Our target is the bacterial addiction module toxin RelE: MKLQYRPAAISDIGKPSDYIADVLKNRSAANRLKSKILAGVSLLGDNPYMGTPLSSRYDGVPEDIRFLVISKQLVFYKVTETGIEVIRVLDGRTDYLVHLFGAEEPE

Our starting binder is a nanobody, numbered sequentially along its chain: QVQLQESGGGSVQAGGSLRLSCVASGSISNILMMDWYRQAPGKQRELVAGILDDGSTNYGDFVKGRFTISRDNAKNTVYLQMDSLKPEDTAVYYCAALKRLSEYTFEVYWGHGTQVTVSS

Predicted starting complex, target first:
Amino acid sequence: MKLQYRPAAISDIGKPSDYIADVLKNRSAANRLKSKILAGVSLLGDNPYMGTPLSSRYDGVPEDIRFLVISKQLVFYKVTETGIEVIRVLDGRTDYLVHLFGAEEPE
Amino acid sequence: QVQLQESGGGSVQAGGSLRLSCVASGSISNILMMDWYRQAPGKQRELVAGILDDGSTNYGDFVKGRFTISRDNAKNTVYLQMDSLKPEDTAVYYCAALKRLSEYTFEVYWGHGTQVTVSS
Repeated sequence: MKLQYRPAAISDIGKPSDYIADVLKNRSAANRLKSKILAGVSLLGDNPYMGTPLSSRYDGVPEDIRFLVISKQLVFYKVTETGIEVIRVLDGRTDYLVHLFGAEEPE
Repeated sequence: QVQLQESGGGSVQAGGSLRLSCVASGSISNILMMDWYRQAPGKQRELVAGILDDGSTNYGDFVKGRFTISRDNAKNTVYLQMDSLKPEDTAVYYCAALKRLSEYTFEVYWGHGTQVTVSS
């Protein structure tokens, strides 16, 4: 099963750039969180519908968006015909619906 | 196009130790992360431990320092050292590899699993 990340989702997880040598001290905690997020998304390949439907929490949102909670981060995704599409990874303690829908990139 | 072969499972009494191995073969370039997952009967598969290509590790909360993931890059092998085993650790343990296909696209490959049984 293929795992597709939208560009914004890659940016959200703060994936290390080619500046690897420049960020070493803060990197181990960030890398542990990224590793947990990547592992959680990989597990969706085994159980695509394990996430919570966003529509179970809010009215007026798309029915096909689900999310996982991983270390206080919300991983928003869709199940597609080819696999999993990760939309955004957002801090659950923020106004994440605004970030999820108000900053949507063109398709 | 990535094949994963687990070994090292078996039966052990509570408090015992086991070491699992997973050998990756085939098109193994660009593997970003290798993980161990487990699945007990009637339960969802859950992360046990993961190791990124830079050596960073993470563990499921239930591990509580009892397990250690490690890697031998020369052998394309990851290990799970499992100490202080409890009956609740009884499960099929799966190796997984996360391969990066492009900047935004990944694919996960699964092994066939190895049984770990911990008797009280």

Every structure and binding change here comes from a computer model judging predicted interfaces, and none is measured.

We begin with L32Y, in the binder's CDR1, where the leucine only grazes L38 on a target helix. This variant is thought to leave the binder better able to bind, and it becomes the running best. The tyrosine rests against L38, probably because its larger ring reaches a hydrophobic surface that leucine hardly covers.

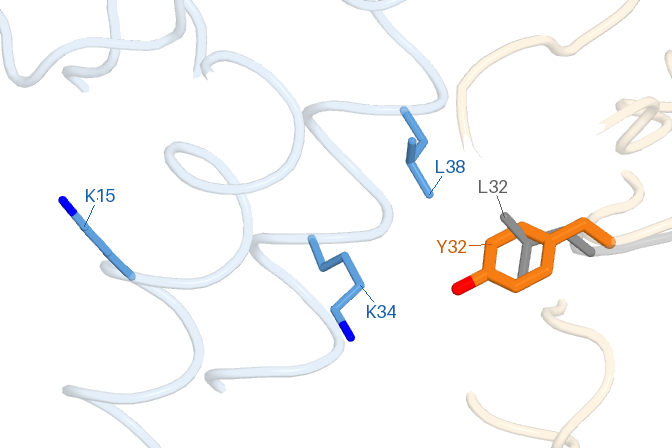
L32Y beside target K34 and L38, with the old side chain in gray, the new one in orange and target residues in blue. Throughout, dashed lines are the polar contacts of just the one model drawn; the description keeps to bonds found in a majority of the models.

Next door, consider M33K. The methionine lies against the target's S35, L38 and A39. Relative to the running best, predicted affinity is sharply lowered, so we keep methionine. No reliable pose emerges. In this setting, a charge may be hard to accommodate beside a largely nonpolar patch.

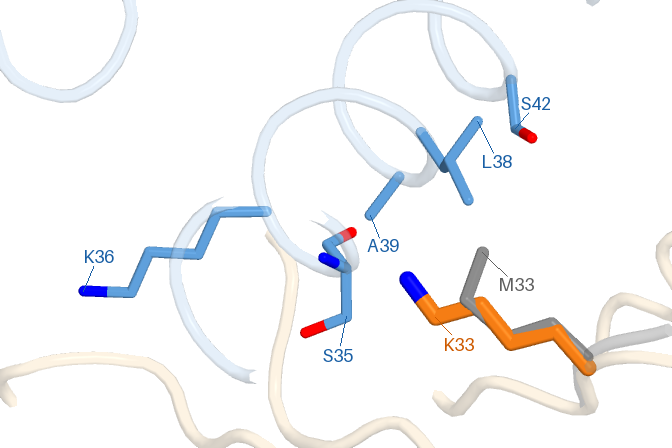
M33K, overlaid on the earlier pose, near target S35, L38 and A39.

Now we combine T57I, E107R and V108I. In CDR2, T57 brushes the target's R32. In CDR3, E107 lies against target K2, while V108 makes a backbone hydrogen bond with target M1 and touches L3. Introduced together, these mutations are predicted to impair binding severely, and we drop them. The model cannot place this binder with confidence. An arginine might repel K2, but no mutation is tested alone here.

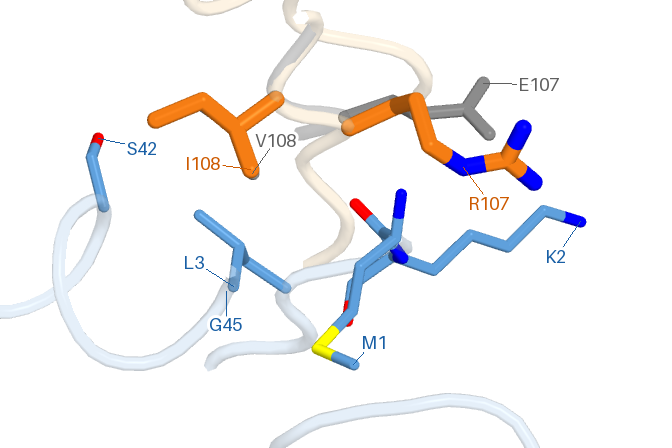
V108I and E107R, overlaid on the earlier pose, near target M1, K2, L3 and S42.

Our next design carries Y32V, D54L and N58Y. Y32 covers the target's L38, and in CDR2, D54 skims target N31 while N58 hydrogen-bonds to S35 and leans on S35 and K36. The computed verdict is strongly destabilizing for binding, so the running best stands. Without a trustworthy pose, we can only suggest that valine falls short of L38 or that tyrosine at 58 crowds the helix.

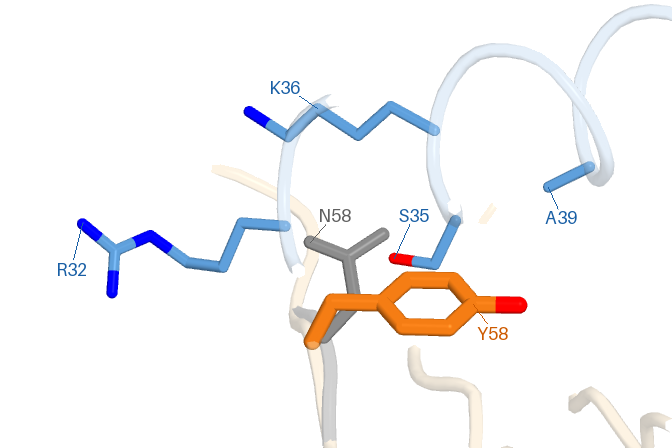
N58Y, overlaid on the earlier pose, near target R32, S35, K36 and A39.

Take S56Y, T57A and V108I. In CDR2, S56 hydrogen-bonds to the target's N31 and T57 brushes R32, while V108 sits at target M1 and L3. Against the running best, the prediction comes back far worse, and we move on without them. Y56 now hydrogen-bonds to the backbone of target S28 and touches S28, N31 and R32. I108 keeps the backbone bond and adds packing on target M1 and S42. A57 has no steady partner, and binder N58 loses touch with target K36. CDR2 may sit less comfortably, but the contacts do not explain so large a drop.

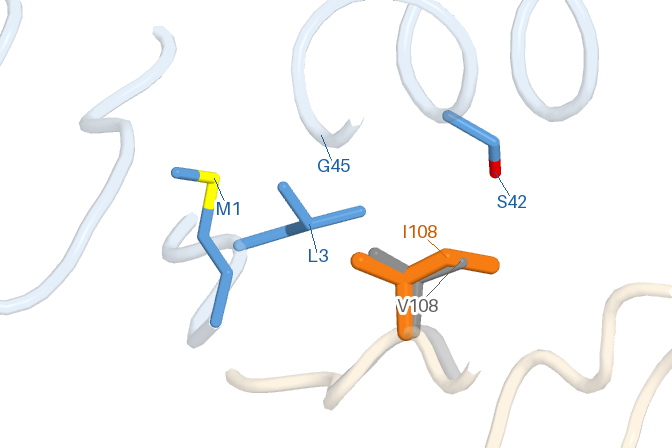
V108I among target M1, L3 and S42.

What about N58A, which replaces the asparagine bonded to the target's S35 and resting on K36? For this mutation, modelled binding is much lower, and asparagine stays. Alanine still touches both residues, but its methyl group cannot form a hydrogen bond. In this sequence, the bond to S35 appears to matter.

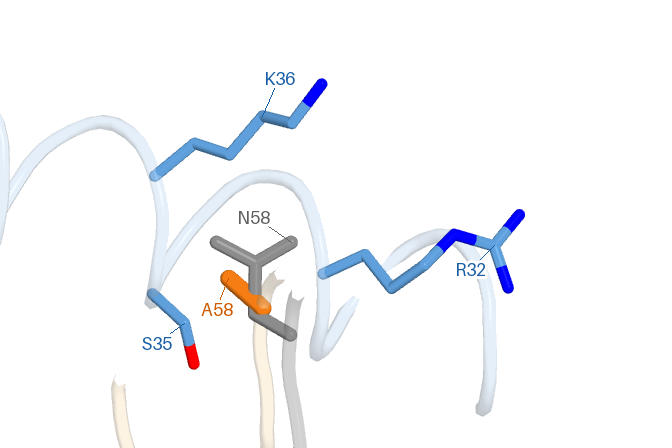
N58A beside target R32, S35 and K36.

We turn to F106W in CDR3. The phenylalanine pairs its backbone with L3 on the target's first strand and sets its ring against Y5. This variant is thought to leave the binder far less able to bind, so it is set aside. No convincing complex is found. The site may be closely fitted to phenylalanine, with tryptophan disturbing the strand pairing.

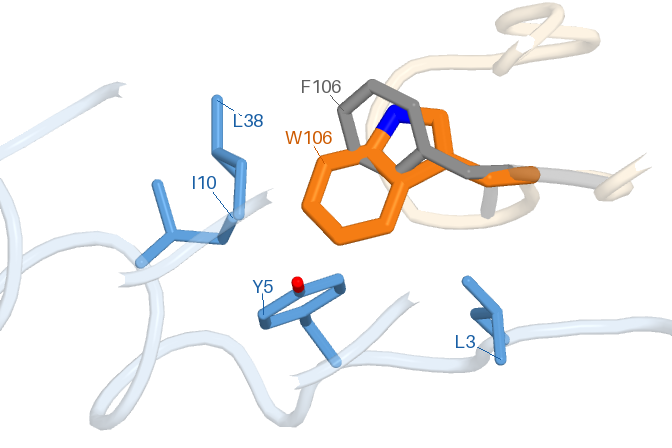
F106W, overlaid on the earlier pose, near target L3, Y5, I10 and L38.

Consider Y32P, Y104F and F106L together. Y32 meets the target's L38, and F106 meets L3 and Y5. Y104, also in CDR3, pairs its backbone with target Y5 and lies on P7 and I10. Relative to the running best, expected affinity falls steeply, and none is kept. The pose is uncertain. Proline constrains CDR1, position 104 loses a hydroxyl and position 106 loses its ring, and any of these could be responsible.

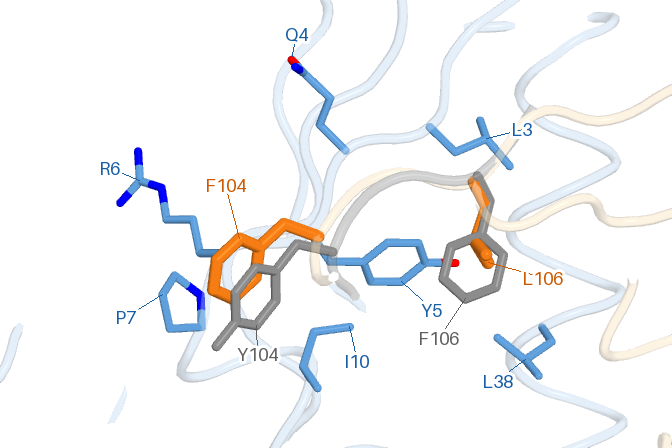
Y104F and F106L near target L3, Y5, P7 and I10.

Next come M33S, Y104E and F106Y. M33 sits on the target helix at S35, L38 and A39, while Y104 and F106 run along the target strand at Y5 and L3. In this binder, the trio is predicted to impair binding greatly, leaving the running best unchanged. We get no dependable pose. All three add polarity at largely hydrophobic contacts, a plausible cost that we cannot divide among them.

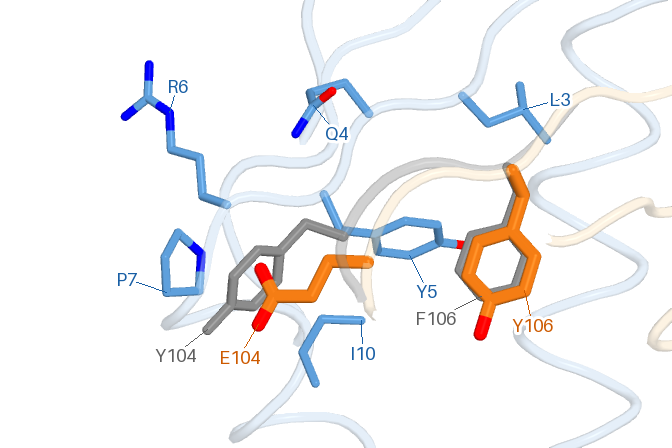
Y104E and F106Y, overlaid on the earlier pose, near target L3, Y5, P7 and I10.

Now we put M33K, N58A and V108I together. They replace the methionine on the target's S35, L38 and A39, the asparagine bonded to S35, and the valine at M1 and L3. The computed verdict is stabilizing for binding, and this becomes the running best. K33 hydrogen-bonds to target S35 and lies along L38, A58 shifts to R32, and I108 keeps its backbone bond while reaching S42. Elsewhere, binder Y37 trades its hydrogen bond to target A39 for packing, S56 loses its bond to N31, and W110 leaves D46.

Remember that M33K and N58A each fared badly alone. Perhaps lysine takes over as the partner of S35 once asparagine is out of the way. That is an inference, and the share due to V108I is unknown.

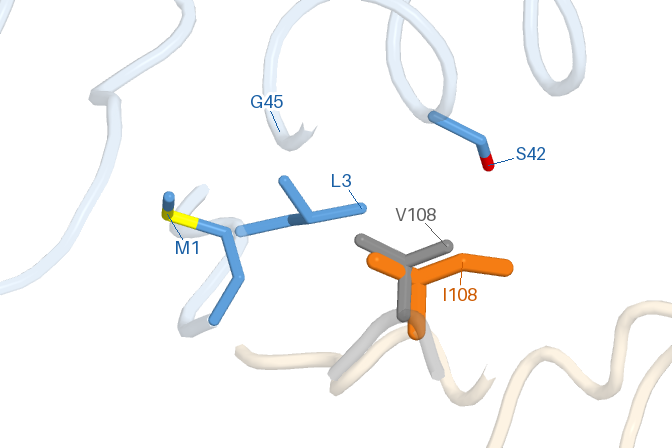
V108I next to target M1, L3 and S42.

From this new base we try K33Y, A58N and F106Y. K33 bonds to the target's S35, A58 touches R32, and F106 meets L3 and Y5. Compared with the running best, the prediction is far worse, and we discard the set. The model settles on no clear pose. Undoing the lysine and alanine pairing may hurt, as may a hydroxyl at 106, but their effects are entangled.

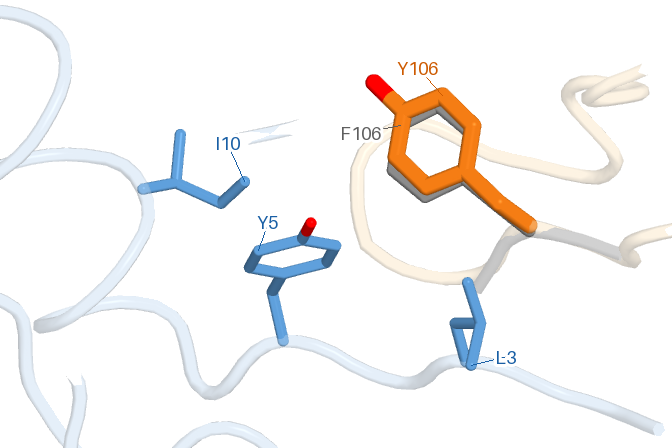
F106Y near target L3, Y5 and I10.

Then we have K33L, A58N and I108N, replacing the lysine at the target's S35 and L38, the alanine at R32, and the isoleucine at M1, L3 and S42. For this design, predicted binding is much lower, so we keep the running best. L33 touches target L38, and N58 touches S35 without bonding to it. N108 keeps its hold on M1 and L3 and hydrogen-bonds to the backbone of S42. Binder S56 regains its bond to target N31 and L98 meets L38, but Y37 leaves A39 and L101 leaves K2. Losing the bond to S35, or putting an amide beside hydrophobic L3, may outweigh the gains.

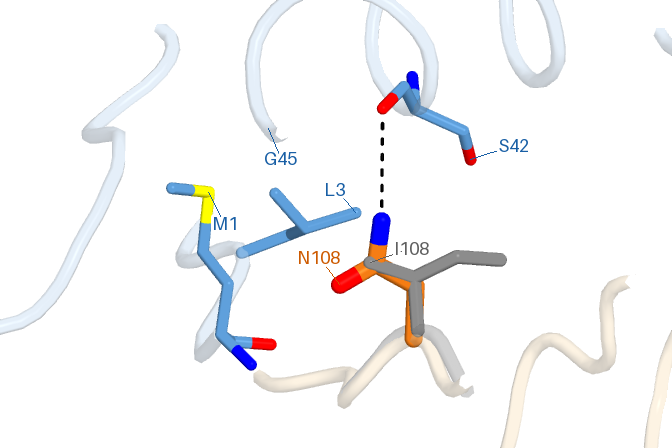
I108N among target M1, L3 and S42.

We revisit CDR1 with Y32L. In the running best, the tyrosine only skims the target's K34 and L38. This variant is thought to leave the binder less able to bind, and tyrosine stays. Leucine just grazes L38. The result agrees with our first design and suggests that the ring's reach helps, although such light contacts explain little.

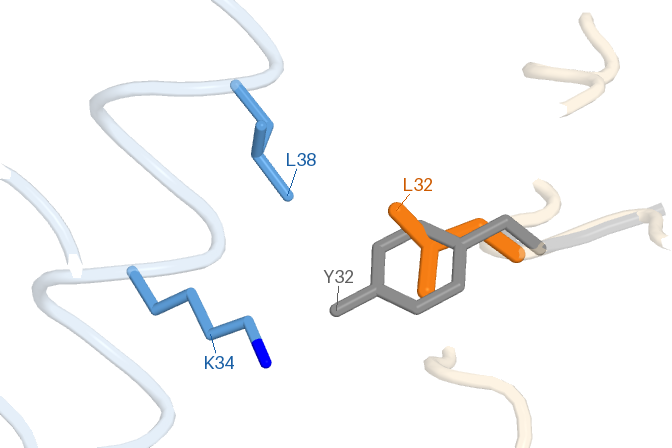
Y32L beside target K34 and L38.

Consider E107D, where the glutamate lightly touches the target's M1 and K2. Relative to the running best, computed affinity is lowered, so we retain glutamate. Aspartate makes the same faint contacts, which leaves the loss unexplained. Possibly the longer side chain holds its negative charge better placed for K2.

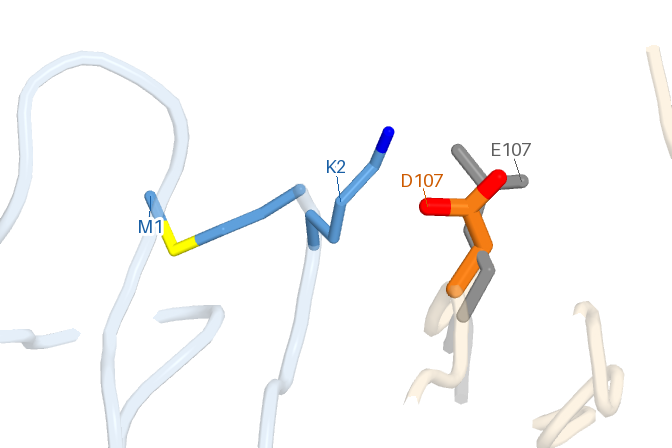
E107D beside target M1 and K2.

Also in CDR3 is L101Q, at a leucine that rests against the target's K2. Introduced into this binder, it is predicted to impair binding, and we leave it out. Glutamine finds no lasting contact. Lysine has a hydrocarbon stem beneath its charged tip, and leucine probably suits that stem better than an amide does.

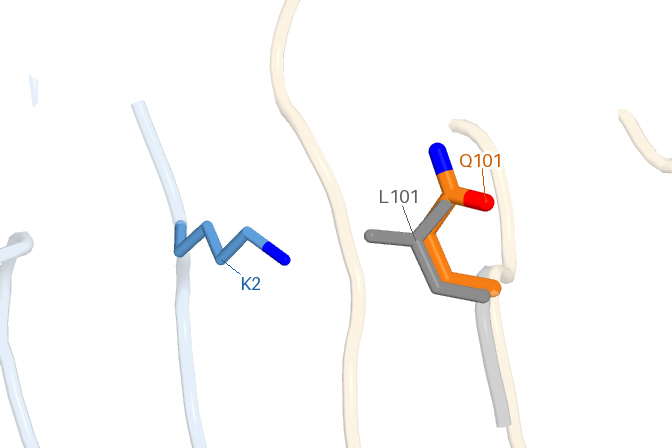
L101Q near target K2.

Now take Y59F, L98I and Y104L. Y59, in CDR2, brushes the target's R32 and K36, and L98, in CDR3, brushes L3 and S42. Y104 pairs with target Y5 and covers P7 and I10. The modelled verdict is strongly destabilizing for binding, and the running best holds. No credible pose is produced. Losing the ring over P7 and I10 is a reasonable suspect, though the other mutations may contribute.

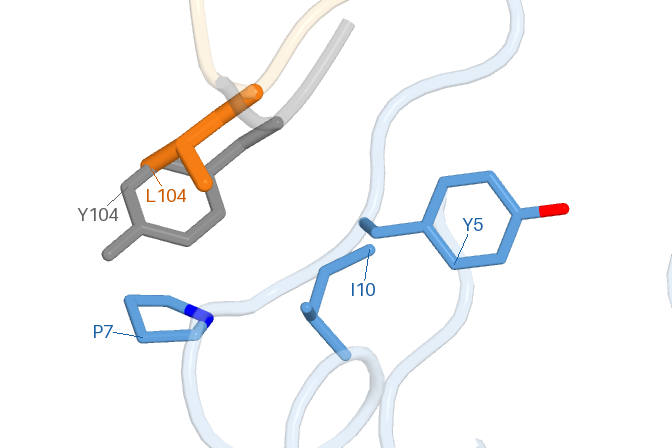
Y104L, overlaid on the earlier pose, near target Y5, P7 and I10.

The best design overall therefore carries L32Y, M33K, N58A and V108I. It is predicted to bind far better than the start, with moderate confidence in its interface. Here is its sequence: QVQLQESGGGSVQAGGSLRLSCVASGSISNIYKMDWYRQAPGKQRELVAGILDDGSTAYGDFVKGRFTISRDNAKNTVYLQMDSLKPEDTAVYYCAALKRLSEYTFEIYWGHGTQVTVSS

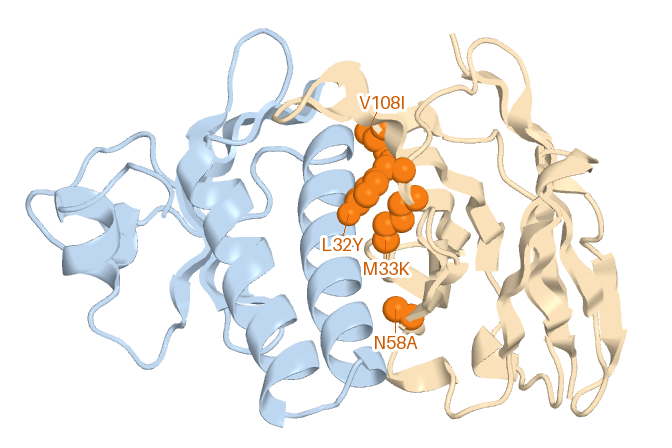
The whole final complex, with the target in pale blue, the binder in pale orange and the side chains that differ from the start as orange spheres.

So what does RelE want from a binder? Along its first residues, the predictions favor backbone pairing of binder positions 104, 106 and 108 with target Y5, L3 and M1. They favor tyrosine at 104 over P7 and I10, phenylalanine at 106 against Y5, and isoleucine at 108, in combination, against L3 and S42. Near target K2, leucine does better than glutamine at 101, and glutamate better than aspartate at 107.

On the target helix, they favor tyrosine at 32 near L38, and a hydrogen bond to S35, best supplied here by lysine at 33 alongside alanine at 58. The binder's framework completes the modelled interface, though it goes unmutated: Y37 and L47 meet target A39, Y37, R45 and W110 meet L43, and D61 forms a salt bridge with K36.

The predictions argue against making M33K or N58A alone, and against tryptophan at 106. Every design that alters 104 or 106 fares far worse, although most carry other mutations too, so those aromatic residues are best left in place.